The target is the bacterial ribosomal silencing factor RsfS.

Target sequence: MKKIKDELQDKSSFELVTICVKAALDTKAEDLVVLDVRELSSFTDYFVIMSGRSSRHVQGLAEALEKAMRSKRISAAKAEGIQEGMWVLLDFADVVVHIFYHEQRSFYDLEGLWHDAPRVEINES

Starting minibinder sequence: SERELERYLDELEEQARRDGAGPLAIEIALLGVEQVVEEELKEIARERAEAAAEERRREARAQ

Predicted structure:
Amino acid sequence: MKKIKDELQDKSSFELVTICVKAALDTKAEDLVVLDVRELSSFTDYFVIMSGRSSRHVQGLAEALEKAMRSKRISAAKAEGIQEGMWVLLDFADVVVHIFYHEQRSFYDLEGLWHDAPRVEINES
Amino acid sequence: SERELERYLDELEEQARRDGAGPLAIEIALLGVEQVVEEELKEIARERAEAAAEERRREARAQ
């Protein structure tokens, strides 16, 4: 039962990841990384982490991702940090998106803190 | 030390609040730090146990 559920959720969760990745790349996100946190976290399946060139670009990325997800009838359960545009979190339940201004990304180093999480290969073409 | 860790966590949380990060973002960072610290403590305990076991084996052979 749990393995079957994980496989079905994996396909659904991965589709969300691909939607986020496409919207992010279309909006010129930098240093896009996806972490598989299913073995480390009980509240989400993936972190999608990216950088923006400015706080305004970070805000634009957040807008683009929210719009892309709404086209699939998915709204963020929670959105944090958009006003400051330094560390934005978008909570889509099975996927949590982190959008950083460059300096803040280096300071928090989520990739280092969550280093046991496998990185997911992203096929852009 | 425990006091150094507390100071680091306080600084992390304080900076996150200044950056406008929300409570879920801060919680994720704090959980990440906790995991790294736990792994470090487990590794130290393993190394100490291995050293102690090797010393016991060495002493047994030297009888």
């Amino acid at each position: 039962m749990k393995k079957i559920k994980d496989e079905l959720q994996d396909k659904s969760s991965f589709e969300l990841v691909t939607i986020c990745v496409k919207a992010a790349l279309d909006t010129k996100a930098e240093d896009l990384v996806v972490l598989d946190v299913r073995e480390l976290s009980s509240f989400t399946d993936y972190f999608v982490i990216m950088s923006g060139r400015s706080s305004r670009h970070v805000q634009g990325l957040a807008e683009a991702l929210e719009k892309a997800m709404r086209s699939k009838r998915i709204s963020a359960a929670k959105a944090e940090g958009i006003q400051e545009g330094m560390w934005v979190l978008l909570d889509f339940a099975d996927v949590v998106v982190h959008i950083f201004y460059h300096e803040q990304r280096s300071f928090y180093d989520l990739e280092g803190l969550w280093h046991d999480a496998p990185r997911v290969e992203i096929n852009e073409s | 030390s425990e006091r150094e860790l507390e100071r680091y966590l306080d600084e992390l949380e304080e900076q996150a609040r200044r950056d406008g990060a929300g409570p879920l973002a801060i919680e994720i960072a704090l959980l990440g730090v906790e995991q790294v610290v736990e792994e470090e403590l487990k590794e130290i305990a393993r190394e100490r146990a291995e050293a102690a076991a090797e010393e016991r084996r060495r002493e047994a052979r030297a009888q």

All structures and changes in binding described here are computed predictions, not measurements.

The first step makes two substitutions in the binder, L12R and G22H, and the predicted verdict is greatly reduced binding. In the starting design, L12 in helix 1 only grazes target Y108, and G22 in the following loop only grazes target E80. The variant cannot be placed reliably on the target, so there are no new contacts to show which substitution is responsible. The starting design remains the parent sequence.

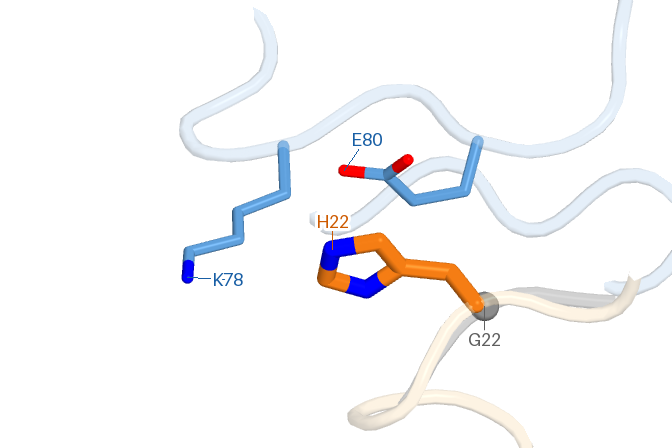
Binder G22H near target K78 and E80, with the old side chain in gray, the new one in orange and target residues in blue. In every panel, a dashed line is a polar contact in that particular model; the text follows the consensus of the predictions, so the two can differ.

Think of A29L, in helix 2, as a predicted upgrade to binding. The alanine hardly reaches target W87, L110 and L113, whereas leucine rests against target W87 and Y108. The larger nonpolar side chain probably fills spare room beside these rings, outweighing a lost hydrogen bond between binder E39 and target H115. A29L joins the parent sequence.

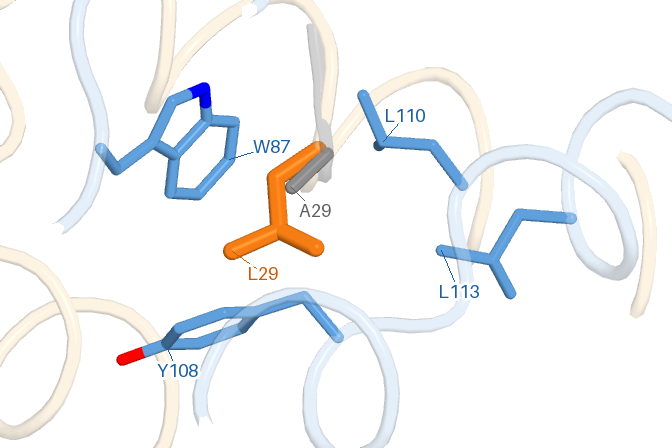
Binder A29L with target W87, Y108, L110 and L113.

When introduced together, A16L and L24H are predicted to impair binding severely. In the parent sequence, A16 in helix 1 sits against target Y108, and L24 in helix 2 meets target L89 and D91. No dependable bound structure emerges for the variant. Leucine may crowd a spot suited to alanine, or histidine may be too polar for its site, but this step cannot separate the two. Neither is kept.

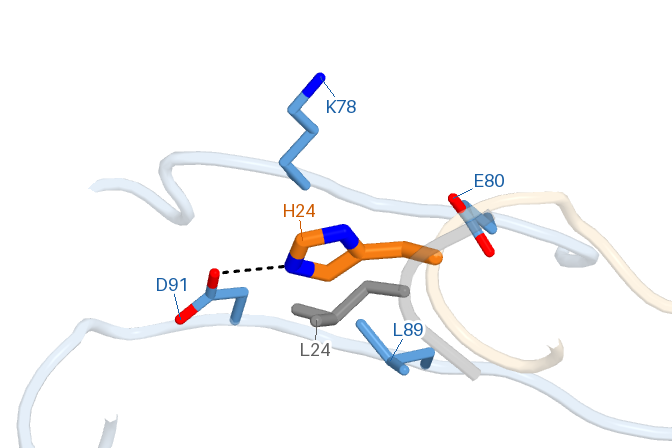
Binder L24H with target K78, E80, L89 and D91.

The variant with G20S and P23H is predicted to bind more weakly than the parent sequence. Loop residue G20 and P23, at the start of helix 2, have only marginal contact with the target. Serine now touches target E84 and the histidine makes a backbone hydrogen bond to target E80, but binder A25 loses target L89. Replacing glycine and proline may disturb the turn between the helices, and both substitutions are dropped.

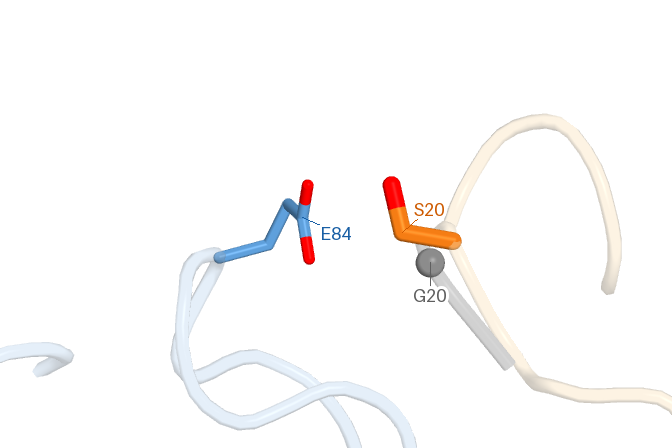
Binder G20S beside target E84.

Per the model, the loop substitution A21M probably lowers affinity for the target. Methionine keeps alanine's contact with target W87 and adds target E80, while binder L12 and G22 also gain contacts. Against that, binder D19 loses its packing with target Q104 and Y108, and binder A25 loses target L89. The trade appears unfavorable in this parent sequence, which stays as it is.

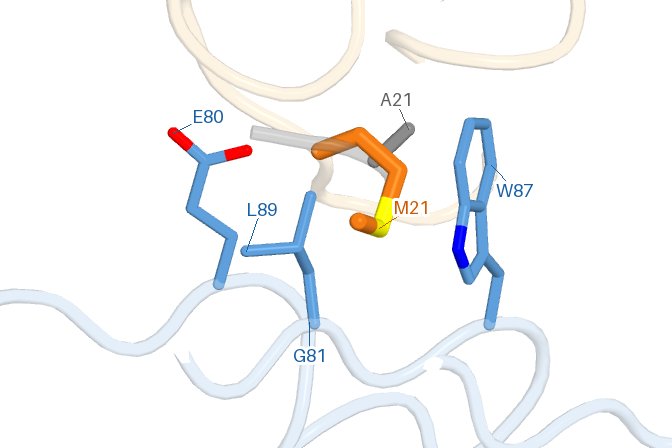
Binder A21M with target E80, G81, W87 and L89.

Applied to helix 2, I28H is predicted to be highly detrimental to binding. Isoleucine nestles among target F43, F47, H98 and W114, with a backbone hydrogen bond to W114. Histidine reaches target V96 and hydrogen bonds to H98, but gives up F47 and W114. This largely aromatic pocket seems to favor a nonpolar side chain over a new polar bond, so I28 stays.

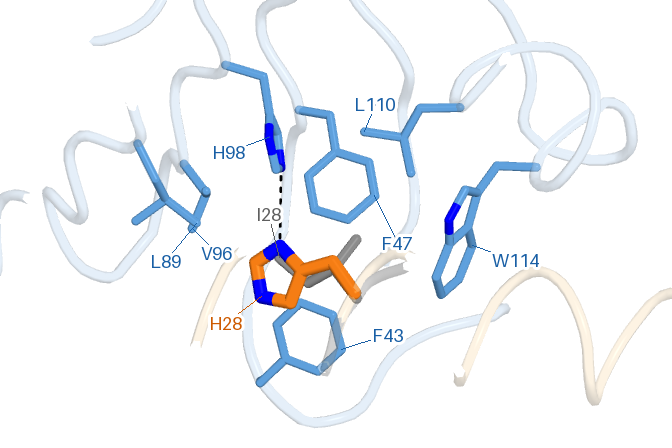
Binder I28H among target F43, F47, V96, H98 and W114.

The computed verdict on L24G with I28S is sharply reduced binding. Glycine keeps the backbone hydrogen bond to target E80 but has no side chain to lay against L89 and D91. Serine touches target F47 and hydrogen bonds to H98, leaving F43 and W114 behind. Stripping nonpolar bulk from helix 2 is the likely cost, though the share of each substitution is unknown. Both are discarded.

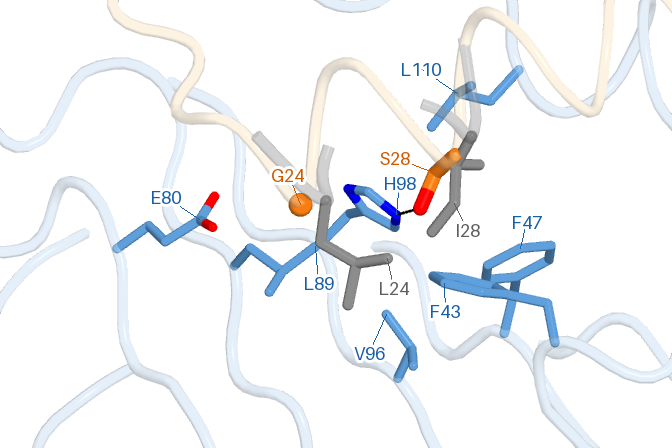
Binder I28S and L24G with target F43, F47, E80, L89 and H98.

Think of D19M with P23K as a large downgrade to predicted binding. D19, at the end of helix 1, lies against target M86, Q104 and Y108 and hydrogen bonds to Y108. Methionine touches only target F107, and binder Q15 and A16 lose their backbone hydrogen bonds to target Y108 as well. K23 gains a backbone hydrogen bond to target E80, which apparently cannot make up for the loosened hold on Y108. The parent sequence is unchanged.

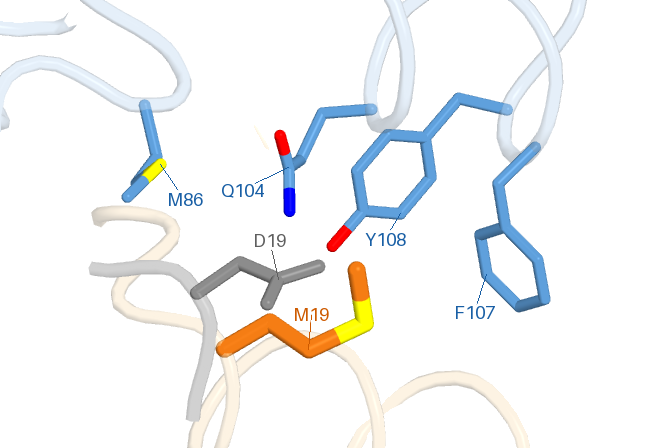
Binder D19M with target M86, Q104, F107 and Y108.

When introduced into this binder, S1G and L29A impair modelled binding to the target. Position 1 has no lasting target contact as either residue. Returning position 29 to alanine reduces its packing against target W87 and Y108 to a faint touch on W87, L110 and L113. That reversal is the likelier cause, given the earlier result for A29L alone, and neither substitution is kept.

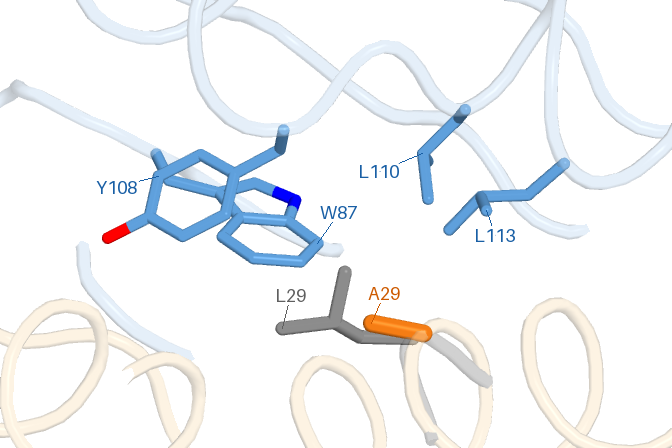
Binder L29A with target W87, Y108, L110 and L113.

The variant with Q35L and E39P is expected to bind more strongly than the parent sequence. Near the end of helix 2, glutamine meets only target W114, while leucine spans W114 and L40, a nonpolar pair that should suit it. Position 39, in helix 3, has no stable target contact before or after. Farther away, binder G20 and G22 gain backbone hydrogen bonds to target G81 and E80, respectively. The credit cannot be divided, and both substitutions are carried forward.

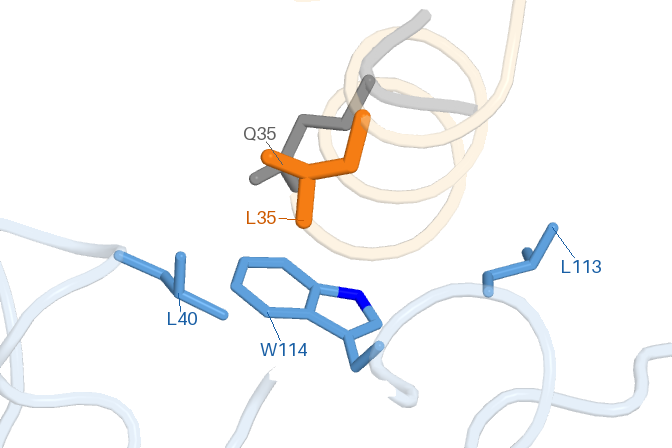
Binder Q35L with target L40, L113 and W114.

Per the model, A25L with L29Y probably lowers affinity. In helix 2, L25 adds target L89 to alanine's contact with W87. Y29 retains target W87 and Y108, reaches L113 and hydrogen bonds to the Y108 backbone. However, binder D19 loses target Q104 and binder A21 loses target W87, so the added bulk may displace neighboring parts of the interface. A25 and L29 stay.

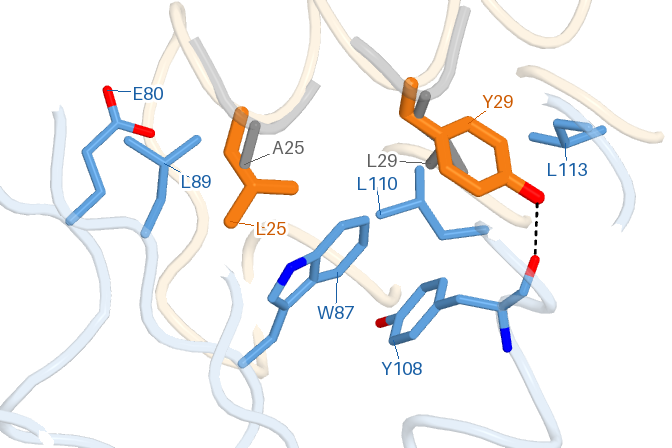
Binder L29Y and A25L with target E80, W87, L89, Y108 and L113.

Applied on its own, G20S is predicted to be detrimental to binding. Serine again touches target E84, but the hydrogen bond between the backbones of binder G20 and target G81 disappears. Glycine allows backbone angles that are costly for other residues, and this loop plausibly depends on that freedom. G20 is retained.

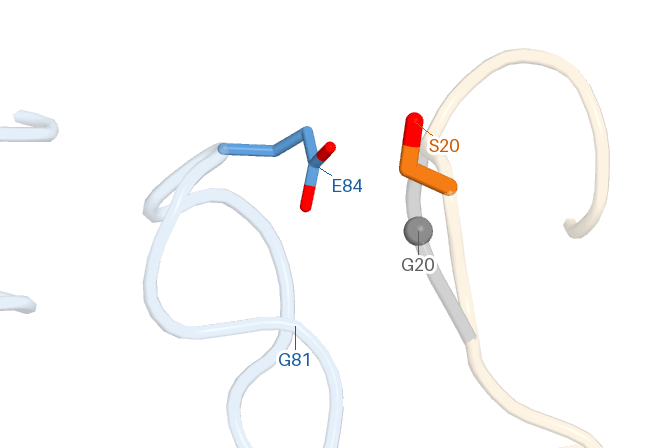
Binder G20S with target G81 and E84.

The predicted verdict on D19M with G22R is much weaker binding. Methionine stays against target M86 and Q104 but loses both the packing and the hydrogen bond with Y108. Arginine keeps the backbone hydrogen bond to target E80 and leans on that residue, while binder G20 and A21 lose their respective links to target G81 and W87. Both D19M variants suggest that the bond to Y108 matters, although neither isolates it. The pair is set aside.

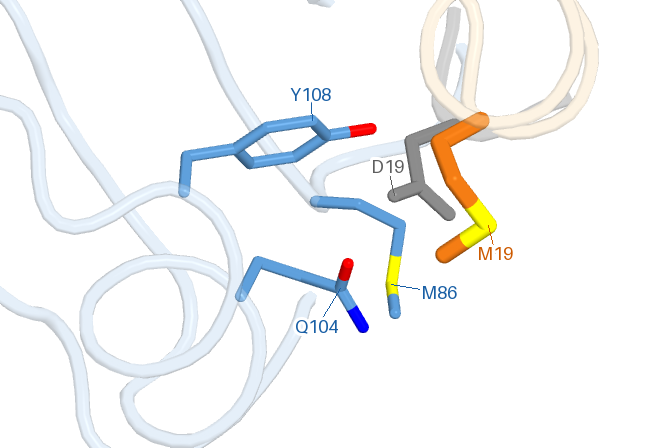
Binder D19M with target M86, Q104 and Y108.

Think of S1G with L35M as a downgrade to modelled binding. Position 1 again makes no steady contact. Methionine holds on to target W114 but not L40, and binder L31 loses target F43 while binder G20 loses its bond to target G81. Branched leucine may fit this patch better than the more flexible methionine. Neither substitution is adopted.

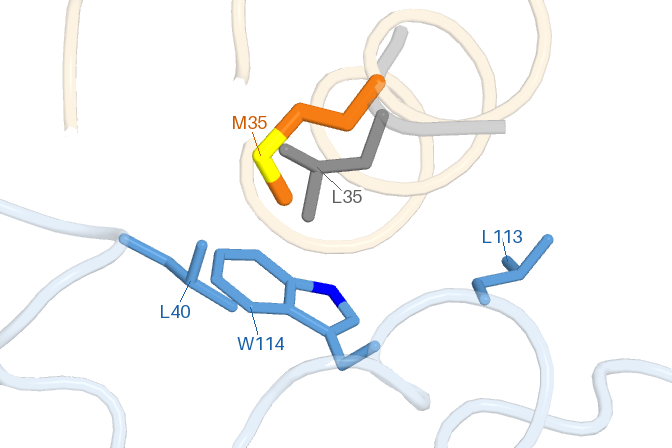
Binder L35M with target L40, L113 and W114.

When introduced together, A21M and E38P are predicted to improve binding. Methionine once more adds target E80 to the contact with W87, and binder Q15 gains packing against target Y108 as binder L12 loses it. Position 38, in the loop after helix 2, has no persistent target contact either way. Since A21M alone fares worse in an earlier parent sequence, the difference may come from P38, perhaps by stiffening its loop, or from the L35 and P39 now present. Both substitutions enter the parent sequence.

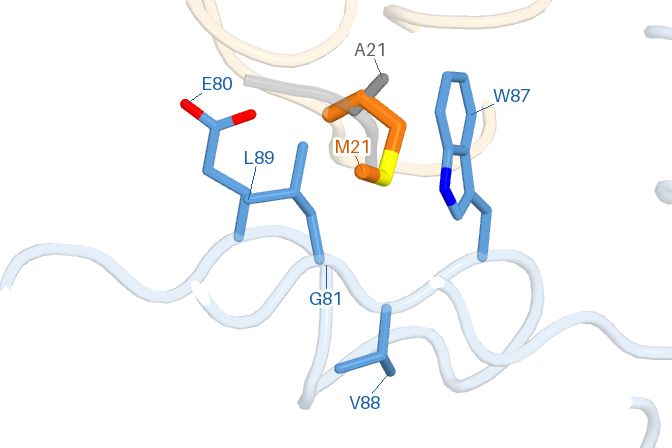
Binder A21M with target E80, G81, W87, V88 and L89.

The G32E variant is predicted to show weaker binding than the parent sequence. This helix 2 glycine just brushes target L113 and W114, whereas glutamate presses against F47 and W114 and hydrogen bonds to H98. Among the accompanying shifts, binder I28 loses target F43 and binder A16 loses target Y108. A long, charged side chain is probably costly to bury here and may unsettle its neighbors, so G32 stays.

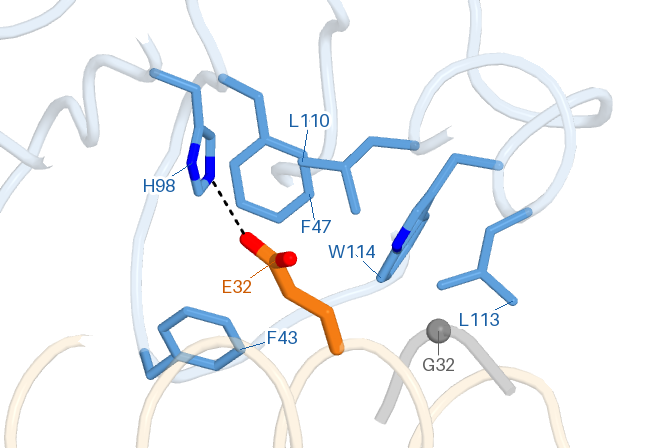
Binder G32E among target F43, F47, H98, L113 and W114.

Per the model, Y8I with A25Q probably lowers affinity by a wide margin. In helix 1, isoleucine loses tyrosine's slight contact with target L113. Glutamine adds contacts with target E80 and L89 and a hydrogen bond to the W87 backbone, but binder L12, Q15 and A16 each lose an interaction with target F107 or Y108. As with A25L, a larger residue at 25 may crowd the interface, though neither is tested alone. Both substitutions are dropped.

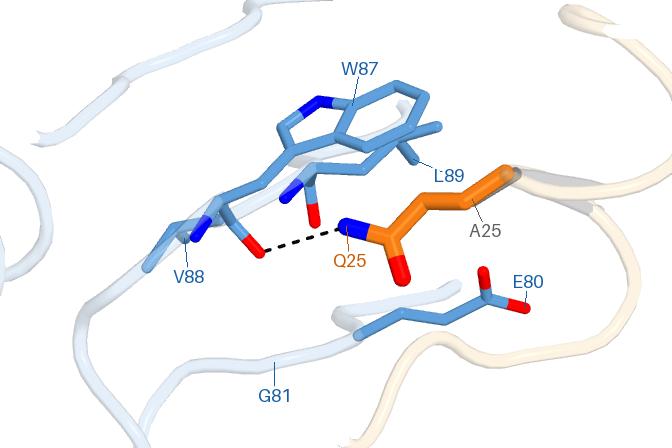
Binder A25Q with target E80, G81, W87, V88 and L89.

Applied together, L29A and L35Q are predicted to be roughly neutral for binding. Both restore starting residues: alanine is left with only glancing contacts in place of leucine's packing on target W87 and Y108, and glutamine keeps target W114 but loses L40. Earlier steps would suggest a penalty, and the contacts do not explain its absence. With no gain, the parent sequence keeps both leucines.

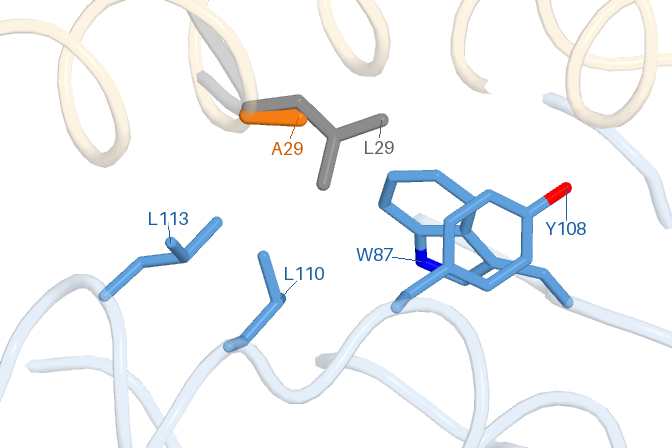
Binder L29A beside target W87, Y108, L110 and L113.

The computed verdict on G22H alone is reduced binding. Histidine makes the same backbone hydrogen bond to target E80 as glycine, so the contacts offer no explanation. A preference for glycine in this turn is possible, and would fit the other variants at position 22. G22 is kept.

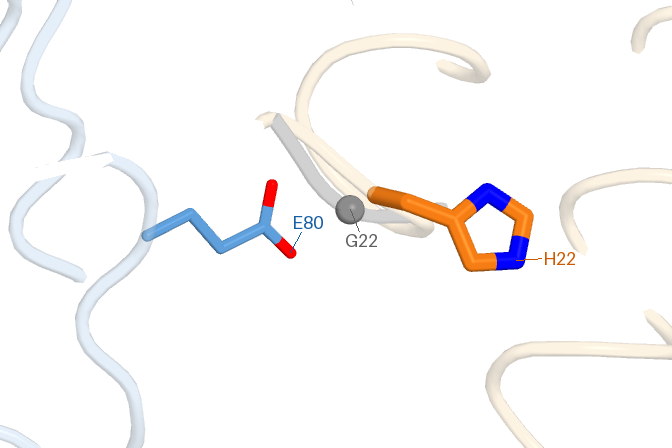
Binder G22H beside target E80.

The best design overall carries A21M, A29L, Q35L, E38P and E39P. It is predicted to bind far better than the starting design, and its interface is modelled with confidence.

Final sequence: SERELERYLDELEEQARRDGMGPLAIEILLLGVELVVPPELKEIARERAEAAAEERRREARAQ

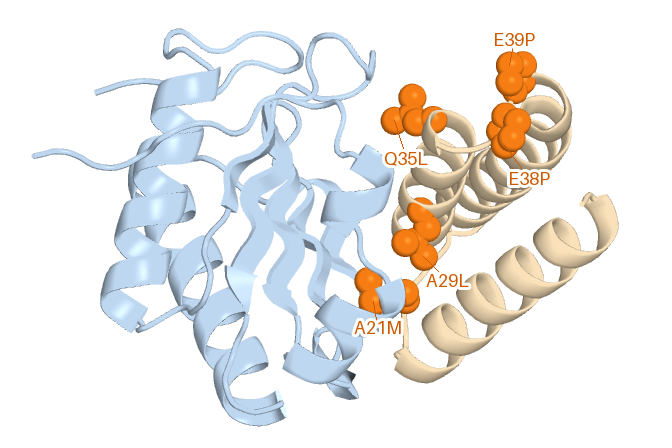
The whole final complex, with the target in pale blue, the binder in pale orange and side chains that differ from the start as orange spheres.

Against RsfS, the predictions favor a binder whose helix 2 presents nonpolar side chains to a surface rich in aromatic rings. The clearest case is I28, among target F43, F47, H98 and W114, supported by L24 against target L89 and by V33 and V36 against target L113. Leucine also suits binder position 29, beside target W87 and Y108, and position 35, beside target L40 and W114, although reverting both makes little difference in the final design. On helix 1, the favored arrangement gathers Q15, a small A16 and a hydrogen-bonding D19 around target Y108.

In the binder loop facing target E80 and G81, the predictions favor glycine at 20 and 22, while methionine at 21 succeeds only in the design that also has L35, P38 and P39. They disfavor polar or charged replacements at 28 and 32 and, less certainly, anything larger than alanine at 25. Extra hydrogen bonds are a poor guide on their own: every variant that gains one to target H98 gives up nonpolar contacts and is predicted to bind more weakly.